Substitutions in a minibinder against a Legionella MutT/nudix family protein

The target is a MutT/nudix family transporter protein from Legionella; the sequence shown may be one domain of it.

Target sequence: MSTQSAVIVLHDQETDSIVLTKRSAHLNHHPGEICFPGGRWEAQDSSLWFTALRELKEELAIDSTRVQLIDHLQPEITLNNVIIYPWLASIANIKPYAMNKNEVDEVILLPMQEVKKMDNYCSIFLEKNGRSFESCRYIPGNYFVWGATARIMKQLTQNLF

Starting binder, 87 residues: QSRRERKLVIETLAEILFFLFFPSGDDDDDIDVVYNAAIRALPKIGGVDLEALQRILERLRAAVRSENATVEEARALLEEFKEILNQ

Predicted complex (target, then binder):
């Protein structure tokens, strides 16, 4: 049975950017990896949208009252069978925020105009247990963004919001 | 696929392999998935020191599987790989 997680694809309207985080180097899972704010579903969560909002507040101290839900994106499945449910949302301005230093080392803003360019993604083909799947890498900048995070970003190339 | 794109894919696979050094939730099959993809892609580049790059990938894979290797050792292997790849 696959583990369920939720992430928030948060569009900061002030900078016209999507919001990513660099995971703390001290975390047990995926330290230093760049991802959307989010995490695993927990029994107290009334929905996966609530999961995304709870994790956003925990990681960045951004209250849910500042966030407007726009839509959902297609789920993505990681190599280790985690299903990630992405929620597209907007915020007028992410400032003020406060990083939870136990979880987040950096907040990264990527310009939406670059994220929406299909040519900014490079395909990566992997094979596991006799099955082939395609992942990708986001090309621009000095940040290492790949895998499910980059595949979720790539969905925005198809989105006109 | 251009030579530049093929190099980016291989560099990306090496970076992914390094990040698997942090094995929280990852299994040994994921390490070999990434390693095998990199090894398979290397000969398609041309104009690079294939033997050196293959040897570094093998050492990086071994470091990632080892409970005794340090992150500094794995990072050094990744940086050496990237230097040779981009010569």
């Amino acid at each position: 049975m696959s583990t369920q997680s939720a992430v928030i694809v948060l569009h900061d309207q002030e900078t016209d950017s999507i919001v990513l985080t660099k995971r703390s180097a001290h975390l047990n899972h995926h330290p230093g990896e760049i991802c959307f704010p989010g995490g695993r579903w927990e029994a107290q969560d009334s929905s996966l949208w609530f999961t995304a909002l709870r994790e956003l507040k925990e990681e960045l101290a951004i209250d849910s009252t500042r966030v407007q839900l726009i839509d959902h994106l297609q789920p993505e499945i990681t190599l280790n069978n985690v299903i990630i449910y992405p929620w597209l949302a907007s915020i007028a301005n992410i400032k003020p925020y406060a990083m939870n230093k136990n979880e987040v080392d950096e907040v990264i803003l990527l310009p939406m105009q670059e994220v929406k360019k299909m040519d900014n993604y490079c395909s990566i083909f992997l094979e596991k247990n006799g099955r082939s799947f395609e992942s990708c890498r986001y090309i621009p900048g000095n940040y290492f963004v790949w895998g499910a995070t980059a595949r979720i970003m790539k969905q925005l190339t198809q989105n006109l919001f | 696929q251009s030579r530049r794109e093929r190099k980016l894919v291989i560099e990306t696979l090496a970076e992914i392999l390094f990040f698997l050094f942090f094995p929280s939730g990852d299994d040994d099959d994921d390490i070999d998935v990434v390693y095998n993809a990199a090894i398979r892609a290397l000969p398609k580049i041309g104009g690079v020191d294939l033997e050196a790059l293959q040897r570094i990938l093998e050492r990086l894979r071994a470091a990632v599987r080892s409970e005794n290797a340090t992150v500094e050792e794995a990072r050094a292997l990744l940086e050496e790989f990237k230097e040779i790849l981009n010569q």

Every structure and outcome below is computed, not measured: binding effects are predicted by scoring interfaces that a model generated.

Variant 1. Glutamine in place of Phe19, on the binder's first helix, scores far below the starting design, which remains the best design so far. Phe19 lies against the target's Gly32, Glu33 and Phe144. With glutamine the model no longer settles on a reliable placement, so no new contacts can be read. A likely reason is that a polar side chain replaces an aromatic one beside Phe144.

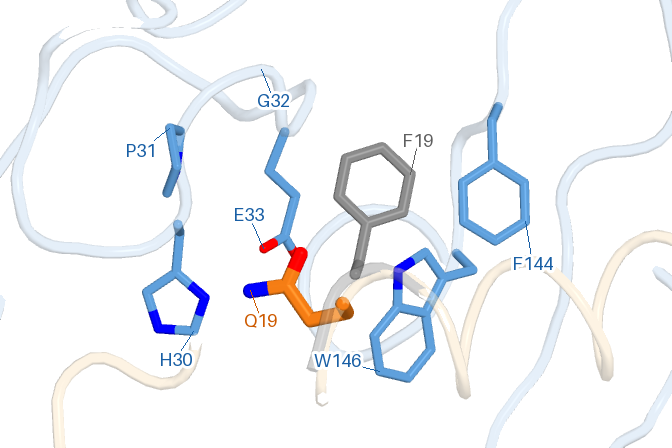
Glutamine (orange) in place of Phe19 (gray), laid onto the earlier pose, near the target's Gly32, Glu33 and Phe144 (blue). Each close-up shows one of several predicted models, with close polar atoms joined by dashes; the text goes by what most predictions agree on, which may be fewer bonds.

Variant 2. Valine in place of Gln1 and aspartate in place of Glu15 together score far below the best design so far, which stands. Gln1, at the loose start of the chain, makes only slight contact with the target's Ser123. Glu15, on the first helix, rests against Phe144. The variant's placement is too uncertain to read. Aspartate keeps the charge but is shorter, which may cost reach; the pairing leaves the cause open.

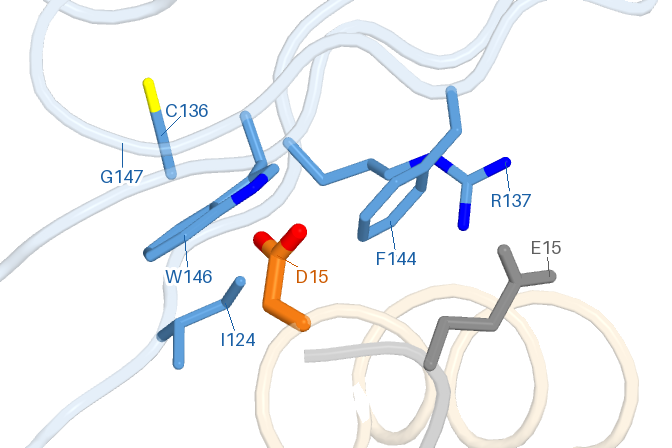
Aspartate in place of Glu15, laid onto the earlier pose, near the target's Arg137 and Phe144.

Variant 3. Alanine in place of Gly25, at the start of the binder's second helix, scores far below the best design so far, which is kept. Gly25 has only a light touch on the target's His29, and the model gives no dependable position for the alanine version. So small a contact does not explain so large a drop. Glycine's unusual backbone freedom may matter here, but that is a guess.

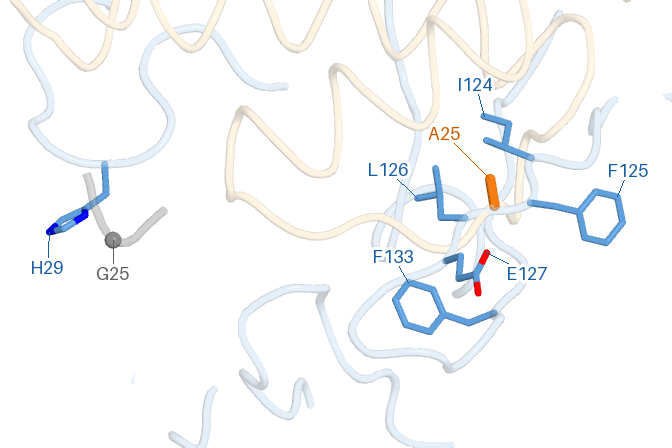
Alanine in place of Gly25, laid onto the earlier pose, near the target's His29.

Variant 4. Isoleucine in place of Phe22 and threonine in place of Gly25 score below the best design so far, which is unchanged. Ile22, in the loop between the helices, still lies against the target's Pro31, as Phe22 does. Thr25 holds no steady contact, while the binder's Leu13 gains one with Ile124. The contacts do not account for the loss, and the two substitutions cannot be separated.

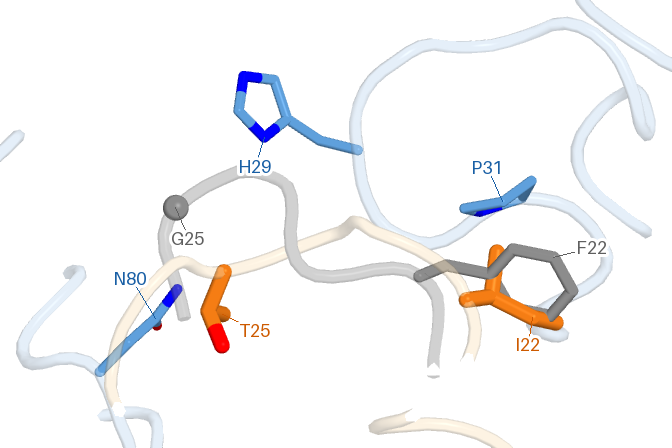
Isoleucine in place of Phe22 and threonine in place of Gly25, near the target's His29, Pro31 and Asn80.

Variant 5. Tyrosine in place of Leu13 and glutamine in place of Phe19 score far below the best design so far, which stays in place. Leu13, on the first helix, lightly touches the target's Ile124 and Leu126; Phe19 covers Gly32, Glu33 and Phe144. The model cannot place this variant with confidence. Glutamine at 19 does as badly alone, so the result says little about tyrosine at 13.

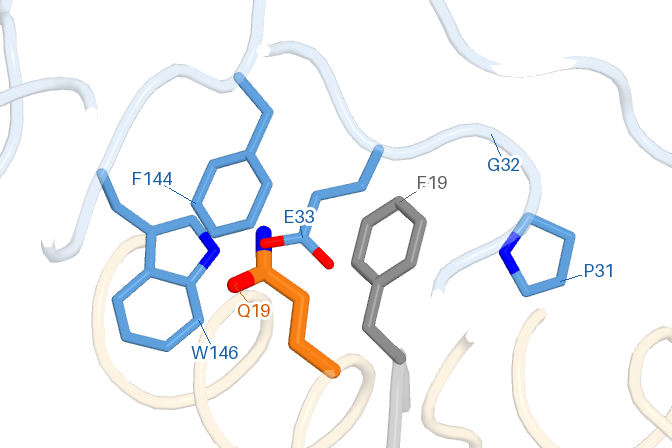
Glutamine in place of Phe19, laid onto the earlier pose, near the target's Gly32, Glu33 and Phe144.

Variant 6. Arginine in place of Phe22 scores level with the best design so far, and is not carried forward. In the linking loop, Phe22 rests on the target's Pro31; Arg22 gives that up for a slight touch on Asn28. The unchanged score suggests that the contact with Pro31 contributes little to predicted binding.

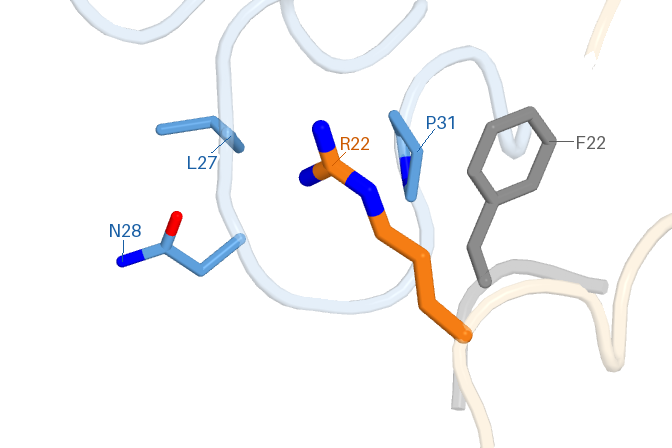
Arginine in place of Phe22, near the target's Asn28 and Pro31.

Variant 7. Methionine in place of Thr12 and asparagine in place of Ser24 score far below the best design so far, which holds. Thr12, on the first helix, touches the target's Ile124, Arg137 and Phe144 and hydrogen-bonds to Arg137. Ser24, in the loop, lies against His29. No trustworthy pose emerges. Methionine is bulkier and cannot replace threonine's hydroxyl, a plausible cause, though Asn24 may share the blame.

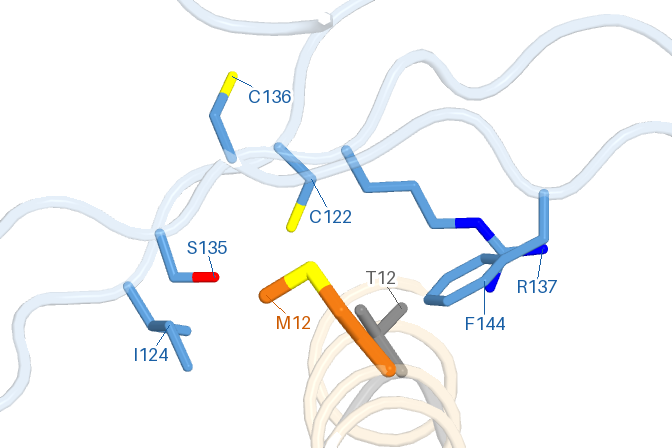
Methionine in place of Thr12, near the target's Ile124, Arg137 and Phe144.

Variant 8. Tyrosine in place of Leu13 and asparagine in place of Asp30 score above the best design so far, and both are carried forward. Where Leu13 makes light contact, Tyr13 lies firmly against the target's Ile124 and Leu126, and its side chain hydrogen-bonds to the backbone of Phe125. On the second helix, Asp30's salt bridge with Lys128 gives way to Asn30's hydrogen bonds to Asn80 and Lys128 and contact with Leu79. The binder's Val9 also meets Ile124. The added contacts may explain the gain, but neither substitution can claim it alone.

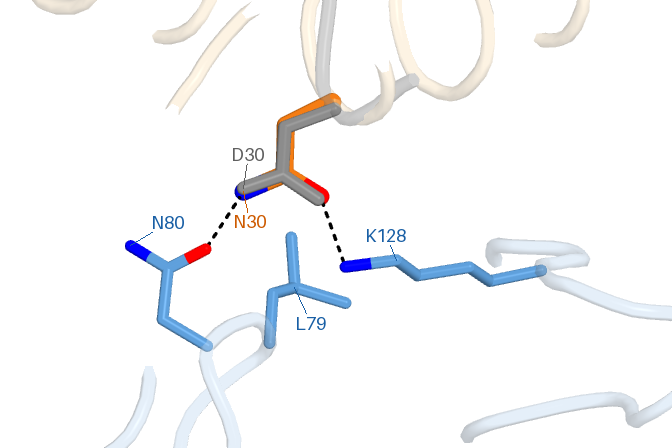
Asparagine in place of Asp30, near the target's Leu79, Asn80 and Lys128.

Variant 9. Aspartate in place of Glu11 and leucine in place of Phe22 score about the same as the best design so far, which is retained. On the first helix, Asp11 forms a salt bridge with the target's Arg137, which Glu11 only brushes. Leu22 keeps the contact with Pro31. Ser24's backbone gains a hydrogen bond to His29, and Asp26 one to Asn80. Yet the binder's Lys82 now sits near Arg137, and that like charge may offset the gains.

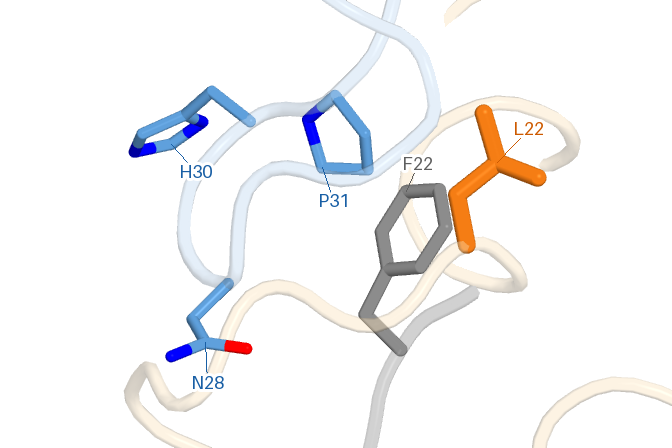
Leucine in place of Phe22, near the target's Asn28, His30 and Pro31.

Variant 10. Lysine in place of Tyr13 and phenylalanine in place of Val33 score far below the best design so far, which remains. Tyr13 covers the target's Ile124 and Leu126 and bonds to Phe125's backbone; Val33, on the second helix, lies against Leu126, Glu127 and Lys128. The model finds no position it can trust. A charged lysine suits the greasy Ile124 and Leu126 poorly, though the larger Phe33 may also contribute.

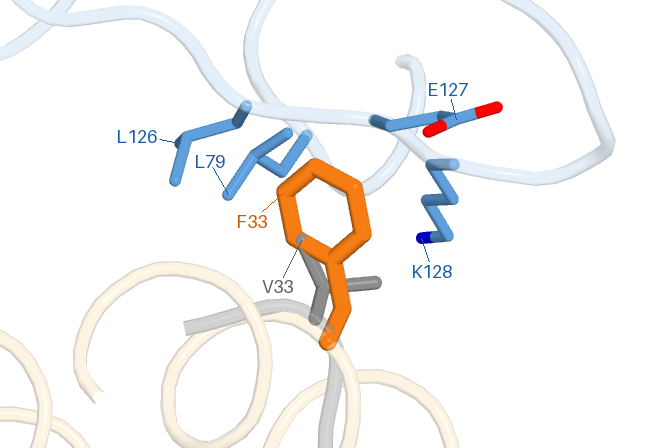
Phenylalanine in place of Val33, laid onto the earlier pose, near the target's Leu126, Glu127 and Lys128.

Variant 11. Methionine in place of Ile16 and serine in place of Asp27 score far below the best design so far, which is kept. Ile16, on the first helix, sits against the target's Phe144 and Trp146; Met16 meets Leu126 instead. On the second helix, Asp27's hydrogen bond to Asn80 shrinks to a faint touch. The whole binder shifts, and Val9, Phe19 and Asn30 lose contacts with Ile124, Glu33 and Leu79. The longer, more flexible methionine may fit less well, but Ser27 could equally be involved.

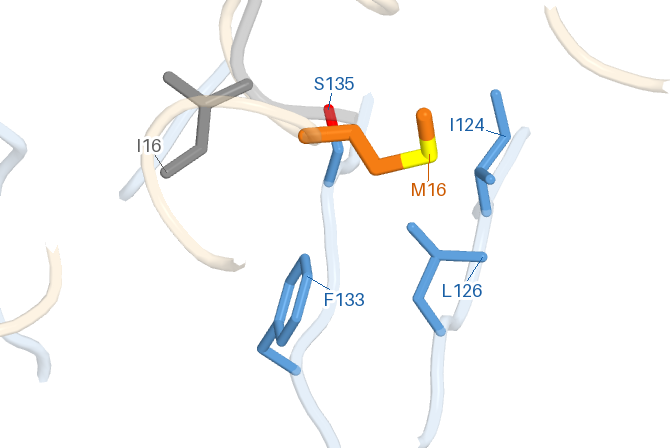
Methionine in place of Ile16, with the old binder laid onto the new pose, near the target's Ile124 and Leu126.

Variant 12. Tyrosine in place of Phe19 and glutamine in place of Asn30 score below the best design so far, which stands. Tyr19 keeps its place against the target's Phe144 but leaves Gly32 and Glu33. Gln30 keeps the hydrogen bond to Asn80 but loses the one to Lys128 and the contact with Leu79. Both positions give up contacts, which fits the lower score without showing which matters more.

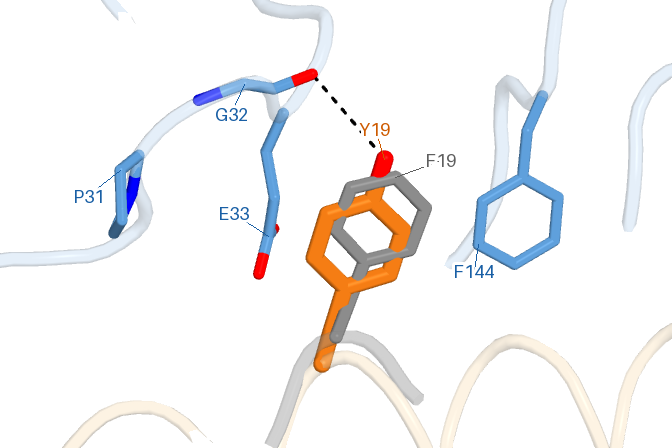
Tyrosine in place of Phe19, near the target's Gly32, Glu33 and Phe144.

Variant 13. Glutamine in place of Phe19, now alongside Tyr13 and Asn30, scores far below the best design so far, which is unchanged. Phe19 again covers the target's Gly32, Glu33 and Phe144, and again the model loses a reliable pose once it is gone. The improved surroundings do not compensate, consistent with a need for an aromatic, nonpolar side chain here.

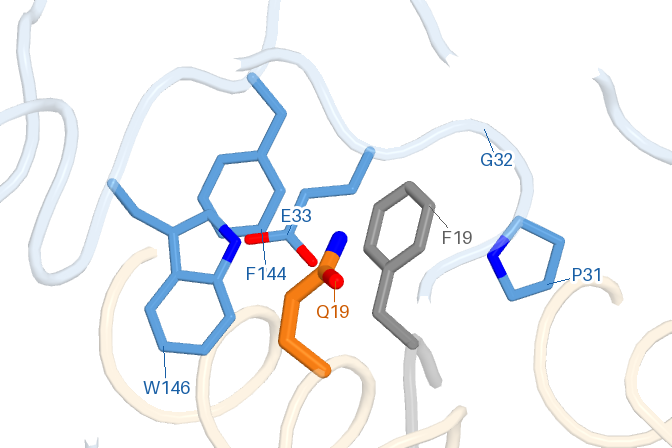
Glutamine in place of Phe19, near the target's Gly32, Glu33 and Phe144.

Variant 14. Alanine in place of Glu15 and asparagine in place of Asp26 score far below the best design so far, which holds. Glu15 now forms a salt bridge with the target's Arg137 as well as resting on Phe144; Asp26, on the second helix, just reaches Asn80. The variant has no dependable placement. Alanine has neither the charge nor the length to replace glutamate, the likelier cause given how little Asp26 touches.

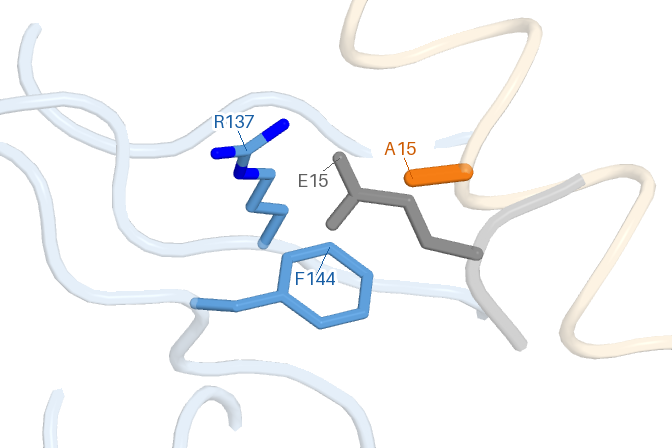
Alanine in place of Glu15, near the target's Arg137 and Phe144.

Variant 15. Arginine in place of Phe22, now alongside Tyr13 and Asn30, scores above the best design so far and is carried forward. Phe22's contact with the target's Pro31 disappears, and Arg22 makes only a weak one with His29. The contacts do not explain the gain. Perhaps a charged side chain is simply more at ease than phenylalanine in a loop with so little to bury it.

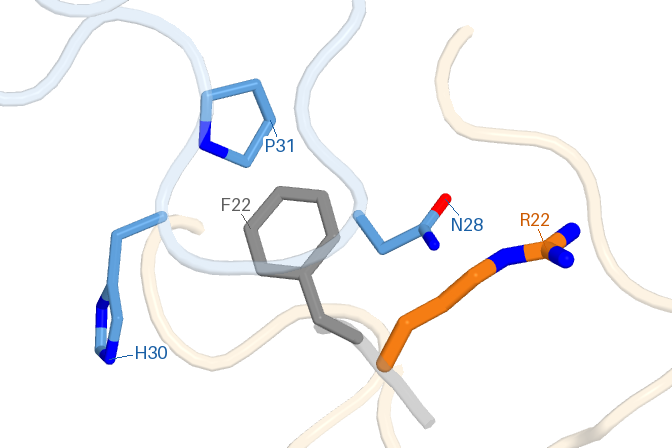
Arginine in place of Phe22, near the target's Asn28, His30 and Pro31.

Variant 16. Aspartate in place of Glu11 and methionine in place of Glu15 score far below the best design so far, which remains. Glu11 makes only marginal contact with the target's Arg137, while Glu15 pairs with it and lies against Phe144. No pose can be relied on. Methionine has length but no charge for Arg137. Aspartate at 11 is tolerated in Variant 9, so suspicion falls on position 15, without proof.

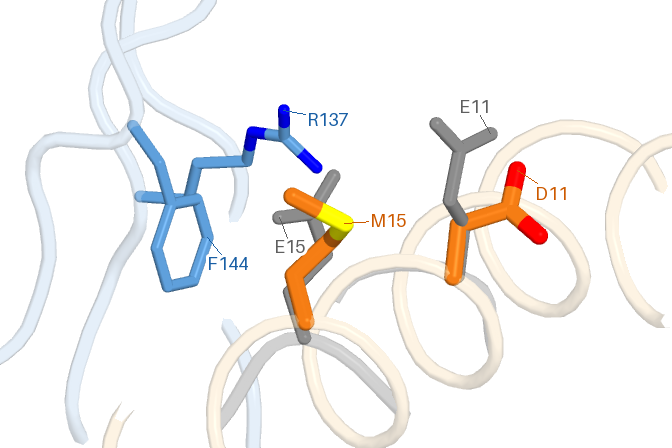
Methionine in place of Glu15 and aspartate in place of Glu11, laid onto the earlier pose, near the target's Arg137 and Phe144.

Variant 17. Phenylalanine in place of Leu8 and glutamine in place of Glu15 score far below the best design so far, which is retained. Leu8, early in the first helix, lies against the target's Cys122, Arg137 and Ile139; Glu15 holds its salt bridge with Arg137. The model offers no firm placement. Glutamine is close to glutamate in size but uncharged, so the lost charge may matter; the bulkier Phe8 may too.

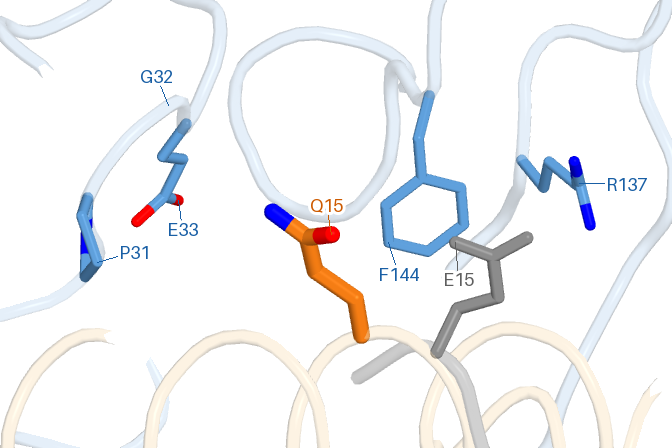
Glutamine in place of Glu15, laid onto the earlier pose, near the target's Arg137 and Phe144.

Variant 18. Glycine in place of Thr12 and glycine in place of Asp29 score far below the best design so far, which stands. Gly12 loses the hydrogen bond to the target's Arg137 and the contact with Ile124, keeping only traces of Arg137 and Phe144. On the second helix, Asp29's faint touch on Lys128 goes too. Leu8's backbone and Glu11 gain bonds to Arg137, but Leu8 leaves Cys122. Losing threonine's side chain is the likelier cause, though not an isolated one.

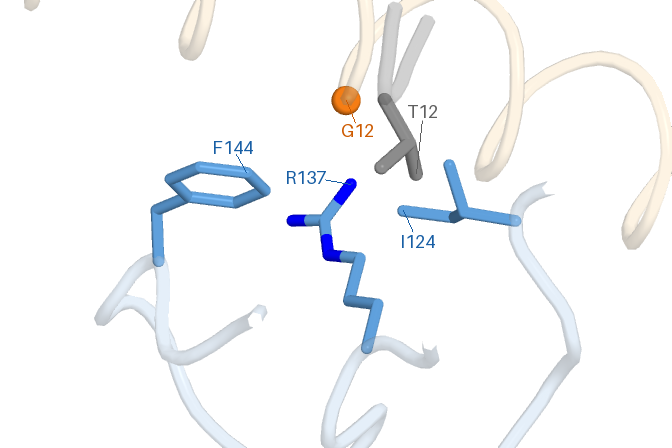
Glycine in place of Thr12, near the target's Ile124, Arg137 and Phe144.

The overall best is the design from Variant 15, which carries Tyr13, Arg22 and Asn30 and scores far above the start.

Final binder: QSRRERKLVIETYAEILFFLFRPSGDDDDNIDVVYNAAIRALPKIGGVDLEALQRILERLRAAVRSENATVEEARALLEEFKEILNQ

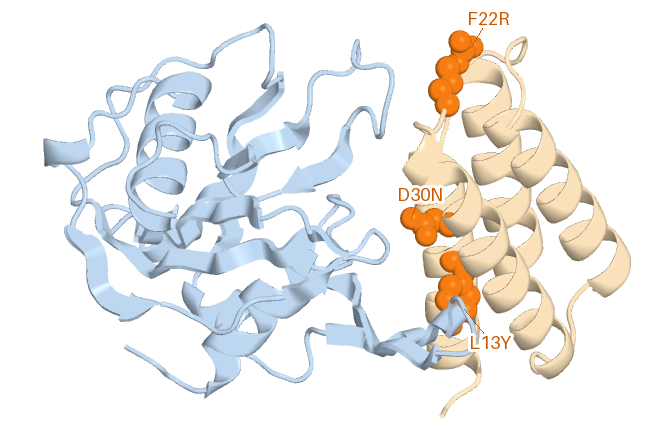
The whole final complex, with the target in pale blue, the binder in pale orange and the side chains that differ from the start as orange spheres.

What this target wants from a binder, as far as the predictions go, is a first helix that fits closely around Arg137 and Phe144. Position 19 is the clearest case: phenylalanine is favored, glutamine fails alone in two backgrounds, and tyrosine falls short alongside another substitution. Position 15 favors glutamate, with both its charge and its length; aspartate, alanine, methionine and glutamine all score far lower, though always in company. Position 12 favors threonine, small and able to hydrogen-bond to Arg137, over methionine or glycine, with the same caution.

Nonpolar side chains suit positions 8 and 16, where leucine meets Cys122 and Ile139 and isoleucine meets Phe144 and Trp146. Tyrosine at 13 and asparagine at 30 are favored as a pair, reaching the strand around Phe125 and the Asn80 and Lys128 region. Valine at 33 fits beside Leu126, and its one replacement, phenylalanine, was tested only with a change at 13.

The linking loop behaves differently. Position 22 needs no greasy contact with Pro31, and arginine is level or better there. Gly25 is best left alone, since alanine by itself costs a great deal for reasons the contacts do not show. The predictions advise most strongly against polar replacements at 19, and more tentatively against losing the charge at 15 or placing a lysine at 13.